# Side-chain changes in a minibinder against an aphid MULE transposase domain-containing protein

A phenylalanine on the target's N-terminal helix lay cradled by side chains of the starting binder, at one end of a long hydrophobic stripe. The target was a MULE transposase domain-containing protein from Acyrthosiphon pisum, possibly a single domain of it, and the binder was a 92-residue helical minibinder. All structures and statements about binding here came from computation, and none from measurement.

Target sequence: MVFGKLFQIIKNLILKIITRFFQQALVVNGRSVGVIFANMDAVNKYREELATVTLVGIDGTFKTVPRVPADLKCFLTIQVVFKSVSFPMVYALLGSMTEEVYAALFDIVRNILPLNYQRVCFITAN

Starting binder: SEEKIIEEMKKHKPEVKALFKAQGEQLGELYGEKISEKGIEKFSKAFIKFLKAIGIKSLFDISEEEAEKKVDSAPPELFKQLLFAFLQAALD

In silico complex, binder last:
Amino acid sequence: MVFGKLFQIIKNLILKIITRFFQQALVVNGRSVGVIFANMDAVNKYREELATVTLVGIDGTFKTVPRVPADLKCFLTIQVVFKSVSFPMVYALLGSMTEEVYAALFDIVRNILPLNYQRVCFITAN
Amino acid sequence: SEEKIIEEMKKHKPEVKALFKAQGEQLGELYGEKISEKGIEKFSKAFIKFLKAIGIKSLFDISEEEAEKKVDSAPPELFKQLLFAFLQAALD
Repeated sequence: MVFGKLFQIIKNLILKIITRFFQQALVVNGRSVGVIFANMDAVNKYREELATVTLVGIDGTFKTVPRVPADLKCFLTIQVVFKSVSFPMVYALLGSMTEEVYAALFDIVRNILPLNYQRVCFITAN
Repeated sequence: SEEKIIEEMKKHKPEVKALFKAQGEQLGELYGEKISEKGIEKFSKAFIKFLKAIGIKSLFDISEEEAEKKVDSAPPELFKQLLFAFLQAALD
């Protein structure tokens, strides 16, 4: 009977998907205020291309945001523009949109996304 | 086949909860504590949609190795909806 192994196949694939993403809690003043995901395999694979990027888009949405313990309010995507195409590199779920939260988010982004930050322009999309 | 995947996920609810809680520990203390059967069903449907988008129509017709290879090659934008469903599974 093959049916006894179906769940293990499903579980292994889910694990493969989820563990590919770097996951980090965003902590401000000792509180978890969000969570960050990035596909570090993709980041490392395209490290040289990422160093040439000059334009980074930030896209946020307030619709259909999960209500986790931090009362999350925003799903934010950080996209790099390479050869006129946008690629999502970092995803963030945030409980608030204060200057403190943004500063903490971009501190982490600087640690994981190897852009040339002296040359990069950040733009927001509505 | 879709019905079978959903049935298997619901049948193994304790293992699904443990999986989500273990993978979500870095997301905060309360993440994953209240995963419901309804949340598991929603995630399972999103997972099935993801499999179809990367060209996997049946888990019985593809080797585990080939399925993992297709997941590894999936464009990053396809993961967004699945990640959202993963995070929402703990809310219902």

That phenylalanine, F7, shared its helix with target I10, I14, I17 and I18. The binder's fifth helix also reached a second surface, including target strand residues F37, F75 and Y91. Each step altered the template, meaning the best design so far.

## E68L

Binder E68, in helix 4, rested against target K16. In the E68L variant, predicted recognition of the target was essentially intact, and the template was kept. Leucine touched L13 as well as K16, but the added nonpolar contact brought no evident benefit.

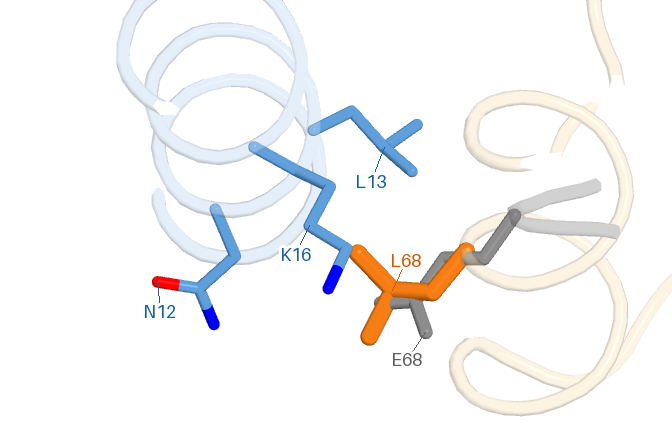
E68L beside target N12, L13 and K16, with the old side chain gray, the new one orange and target residues blue, as in all close-ups. Throughout, dashed lines are the polar contacts of just the one model drawn; only those that persist from model to model count as bonds in the text.

## E15I

Binder E15, in helix 2, lay against target F7. With E15I applied, binding was predicted to be reduced, and the change was dropped. No reliable pose emerged, so the contacts offered no explanation, although a β-branched residue may have suited this helix poorly.

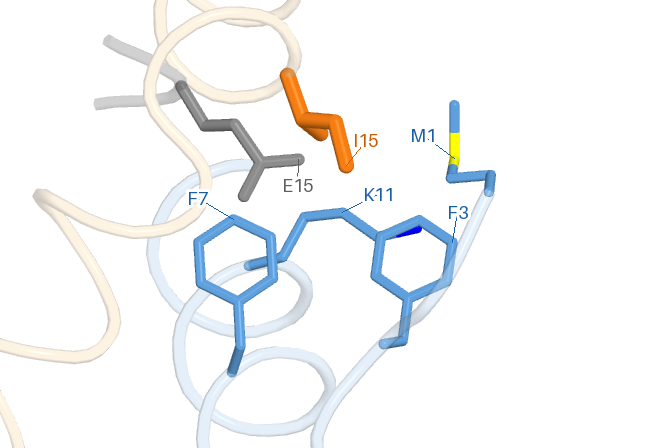
E15I with target M1, F3, F7 and K11.

## L19F

Binder L19, also in helix 2, sat among target K11, I14 and L15. In predicted binding, the L19F variant was impaired and was set aside. The complex could not be modelled with confidence; the rigid ring may have been too bulky for the space leucine filled.

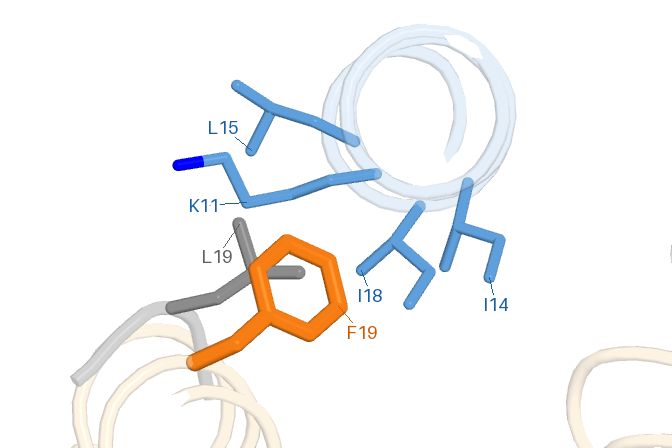
L19F with target K11, I14, L15 and I18.

## E77F

Binder E77, in helix 5, only grazed target P88 and Y91. The binder with E77F was predicted to roughly match the template, which was retained. Phenylalanine merely brushed Y91, apparently finding no pocket to fill.

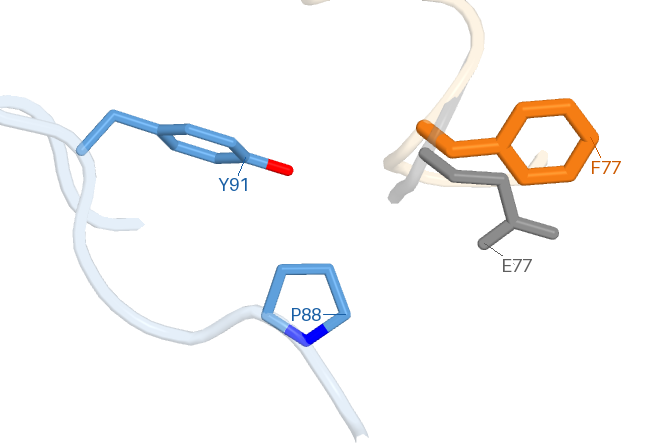
E77F with target P88 and Y91.

## E25F/Q26D/L30E/Y31F

These changes fell in one binder loop. E25 and L30 had no persistent target contact, Q26 skimmed target Q23, Q24 and A25, and Y31 skimmed V68. Computation placed the variant above the template, and it became the new template. F25 packed against target Q23, while D26, E30 and F31 made no stable contact. The new ring was a plausible contributor, but no change was tested alone, so the gain belonged to the set.

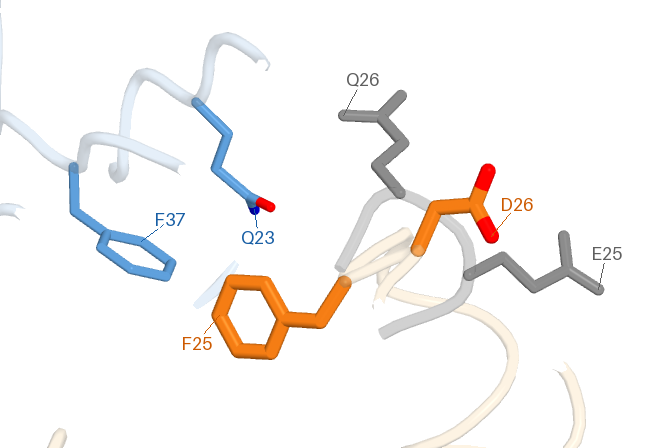
Q26D and E25F with target Q23 and F37, the old binder laid onto the new pose.

## E15M/F50L/E64H/L82Q

Binder E15 contacted target F7, F50 and L82 both pressed on I17, and E64 hydrogen-bonded to N12. Relative to the template, these changes made a far poorer predicted binder and were discarded. No dependable pose was obtained. Weaker hydrophobic cover over I17 could have contributed, but the four effects could not be separated.

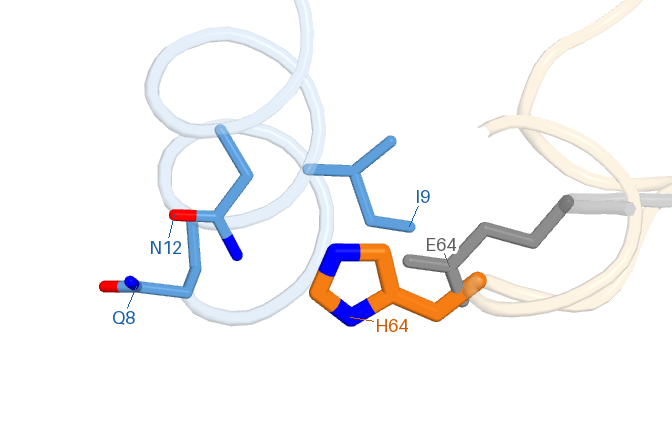
E64H with target Q8, I9 and N12.

## K80G

Binder K80, in helix 5, leaned on target Y91. In the K80G variant, predicted recognition was far better, and the change was carried forward. G80 formed a backbone hydrogen bond with Y91, and nearby binder P76 gained a backbone hydrogen bond with target N39 and contact with D41. Glycine usually destabilizes helices, but removing the long lysine probably let this one settle closer to the target.

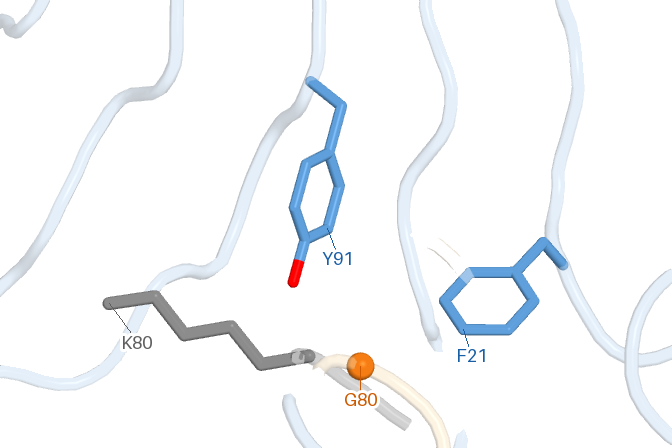
K80G with target F21 and Y91, the old binder laid onto the new pose.

## F84S

Binder F84, one turn further along, covered target F75, T77 and Y91. With F84S applied, predicted binding was about maintained, and the template stood. Serine kept only the F75 contact, suggesting that the ring contributed less than its packing implied.

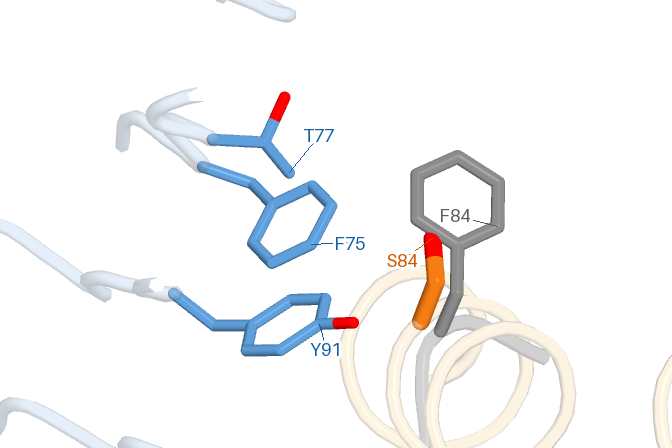
F84S with target F75, T77 and Y91.

## Q88N

Binder Q88, late in helix 5, touched target F75. In predicted binding, the Q88N variant was practically unchanged and was not adopted. Asparagine still met F75 and added a hydrogen bond to K63, perhaps worth little where water could compete for it.

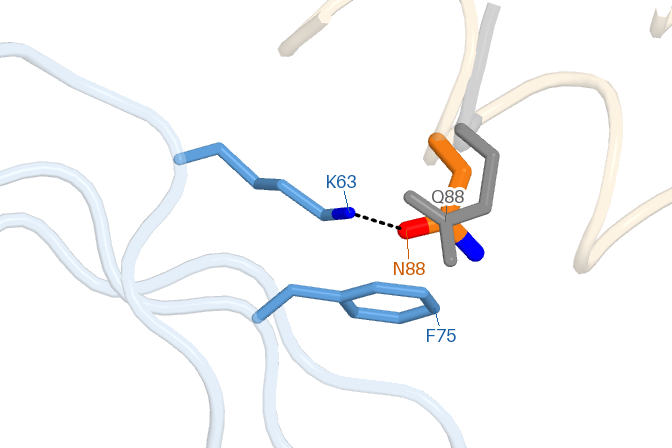
Q88N with target K63 and F75.

## L83F

Binder L83, in helix 5, nestled against target F21, F37 and Y91. The binder with L83F was predicted to outbind the template by a wide margin and replaced it. Phenylalanine kept those partners and reached I18. In the binder loop, F25 also gained I18, L27 gained F37, and D26 formed a backbone hydrogen bond with target Q23. The larger ring probably filled an aromatic pocket between the target's helix and strands more completely.

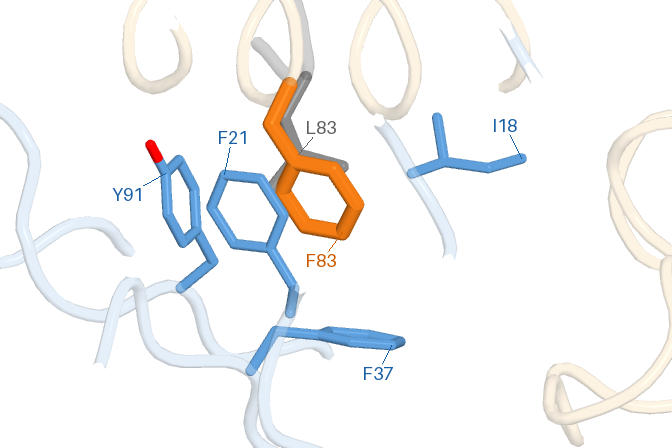
L83F with target I18, F21, F37 and Y91.

## L19Y

In this template, binder L19 contacted target I14 and L15. Computation placed L19Y far below the template, and leucine was kept. Tyrosine packed on K11, I14 and L15 and hydrogen-bonded to the backbone of K11 and L15, but binder I5 lost target I10 and binder M9 lost I14. Together with L19F, this suggested that a ring here disturbed the surrounding fit.

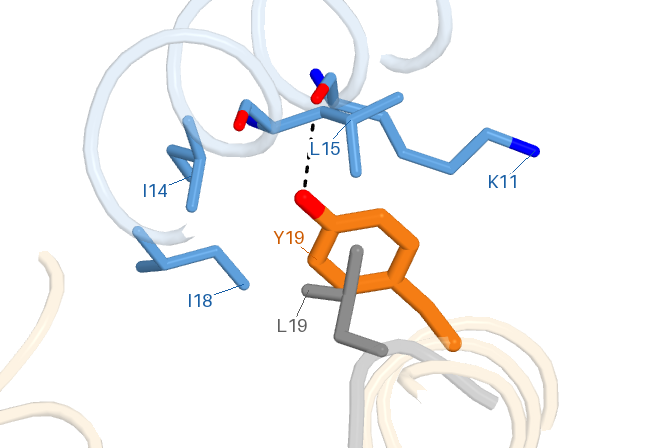
L19Y with target K11, I14, L15 and I18.

## L91E

Binder L91, near the C terminus, packed against target V65 and F75 and made a backbone hydrogen bond with K63. Relative to the template, L91E made a much poorer predicted binder and was rejected. Glutamate touched T64 and V65 but lost F75 and the hydrogen bond, and binder F31 lost V65. A carboxylate was probably ill suited to this nonpolar patch, despite the nearby lysine.

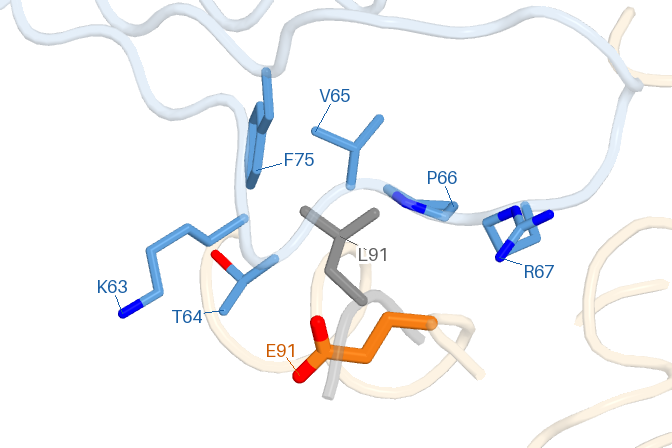
L91E with target K63, T64, V65, P66, R67 and F75.

## Q88E

Binder Q88 now made only glancing contact with target F75. In the Q88E variant, predicted recognition was largely intact, and the template remained. Glutamate touched F75 just as lightly. Like asparagine, it was probably tolerated because the position lay at the interface rim.

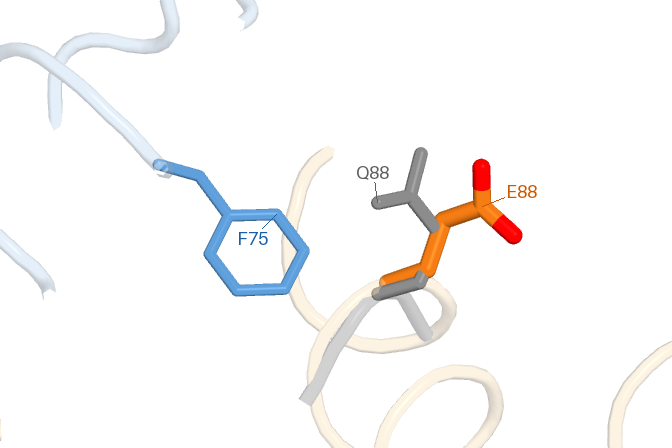
Q88E with target F75.

## F79M

Binder F79, in helix 5, lay across target I17, R20 and F21. With F79M applied, binding was expected to be roughly maintained, and phenylalanine stayed. Methionine reached the same residues, so a flexible hydrophobic chain seemed able to stand in for the ring.

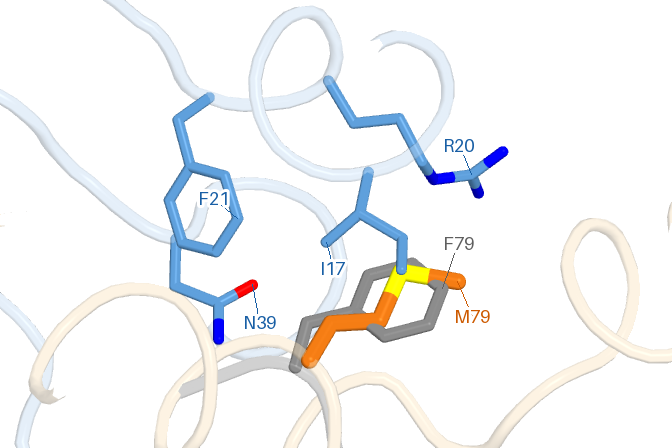
F79M with target I17, R20, F21 and N39.

## F25E/F47Y/E64D/F86Y

Binder F25 contacted target I18 and F37, F47 covered I10, L13 and I14, E64 touched I9 and hydrogen-bonded to N12, and F86 met I18. In predicted binding, the variant was severely impaired and was not kept. E25 had no lasting contact, while Y47 shifted toward L6 and I9, hydrogen-bonding to the L6 backbone and losing I14. D64 formed a salt bridge with target K5, and Y86 moved to I14. Added polarity along the hydrophobic stripe probably disturbed the fit, though no single change could be blamed.

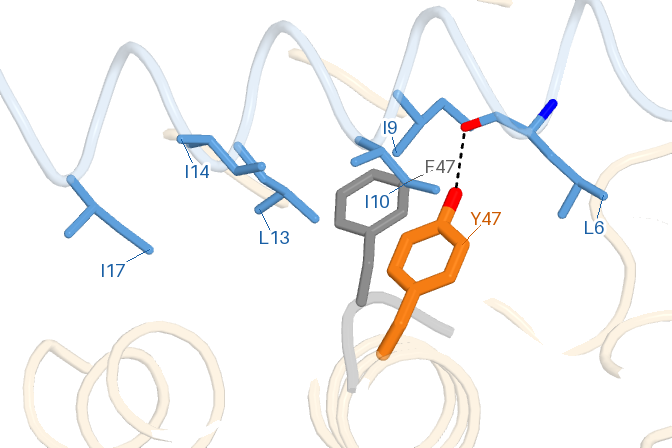
F47Y with target L6, I9, I10, L13, I14 and I17.

## E68D

Binder E68 now rested on target L13 and K16. The binder with E68D was predicted to be about equal to the template, which was left in place. Aspartate formed a salt bridge with K16 but gave up L13, and binder E64 lost its hydrogen bond to N12. With leucine also tolerated, position 68 appeared permissive.

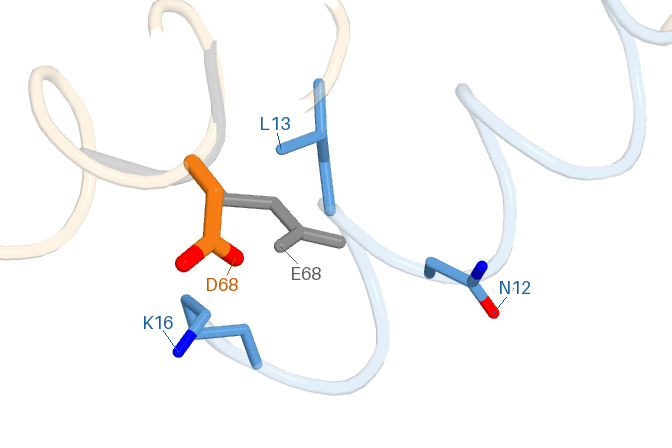
E68D with target N12, L13 and K16.

## F43M

Binder F43, in helix 3, packed against target I14. Computation placed F43M below the template, and the change was dropped. Methionine held no consistent target contact, and binder M9 lost target F7, although binder F86 gained I14. The ring may have both covered I14 and braced neighboring binder side chains.

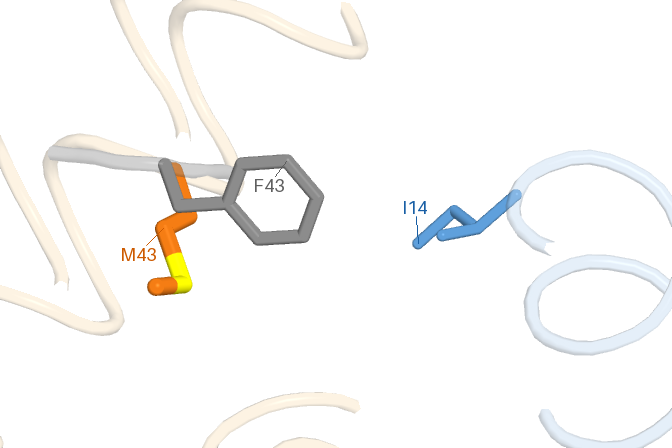
F43M with target I14.

## The final design and the target's preferences

The best design carried E25F/Q26D/L30E/Y31F/K80G/L83F. Its interface was modelled with confidence, and its predicted binding was far better than that of the starting binder.

Final binder: SEEKIIEEMKKHKPEVKALFKAQGFDLGEEFGEKISEKGIEKFSKAFIKFLKAIGIKSLFDISEEEAEKKVDSAPPELFGQLFFAFLQAALD

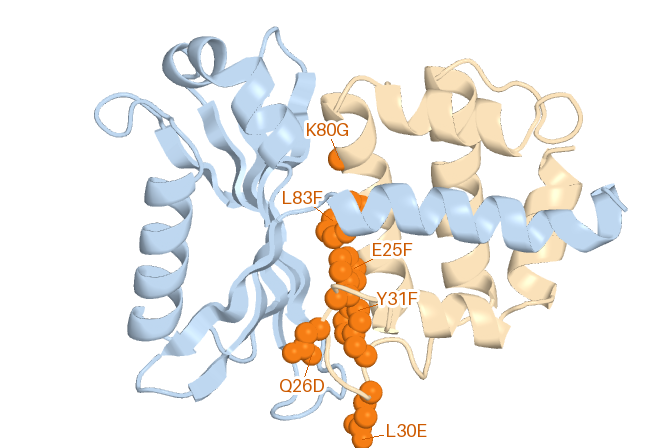
The final complex, with the target pale blue, the binder pale orange and side chains differing from the start as orange spheres.

The predictions favored continuous nonpolar cover along the target's N-terminal helix, with binder L19 against I14 and L15 and binder F43 against I14. Binder F47, F50, F79, L82 and F86 extended that cover, although only F79 was varied alone, and it accepted methionine. The largest predicted gains came from helix 5: glycine at 80, allowing close approach to target Y91, and phenylalanine at 83, among target I18, F21, F37 and Y91. Leucine was favored at binder 91, against target V65 and F75, and the loop carrying F25 and F31 was favored as a set.

Binder positions 68, 77, 84 and 88 tolerated the replacements tried, and new polar bonds at 68 and 88 gave no predicted gain. The predictions argued against aromatic rings at binder 19, isoleucine at 15, methionine at 43 and glutamate at 91, and, less directly, against polar substitutions facing the hydrophobic stripe.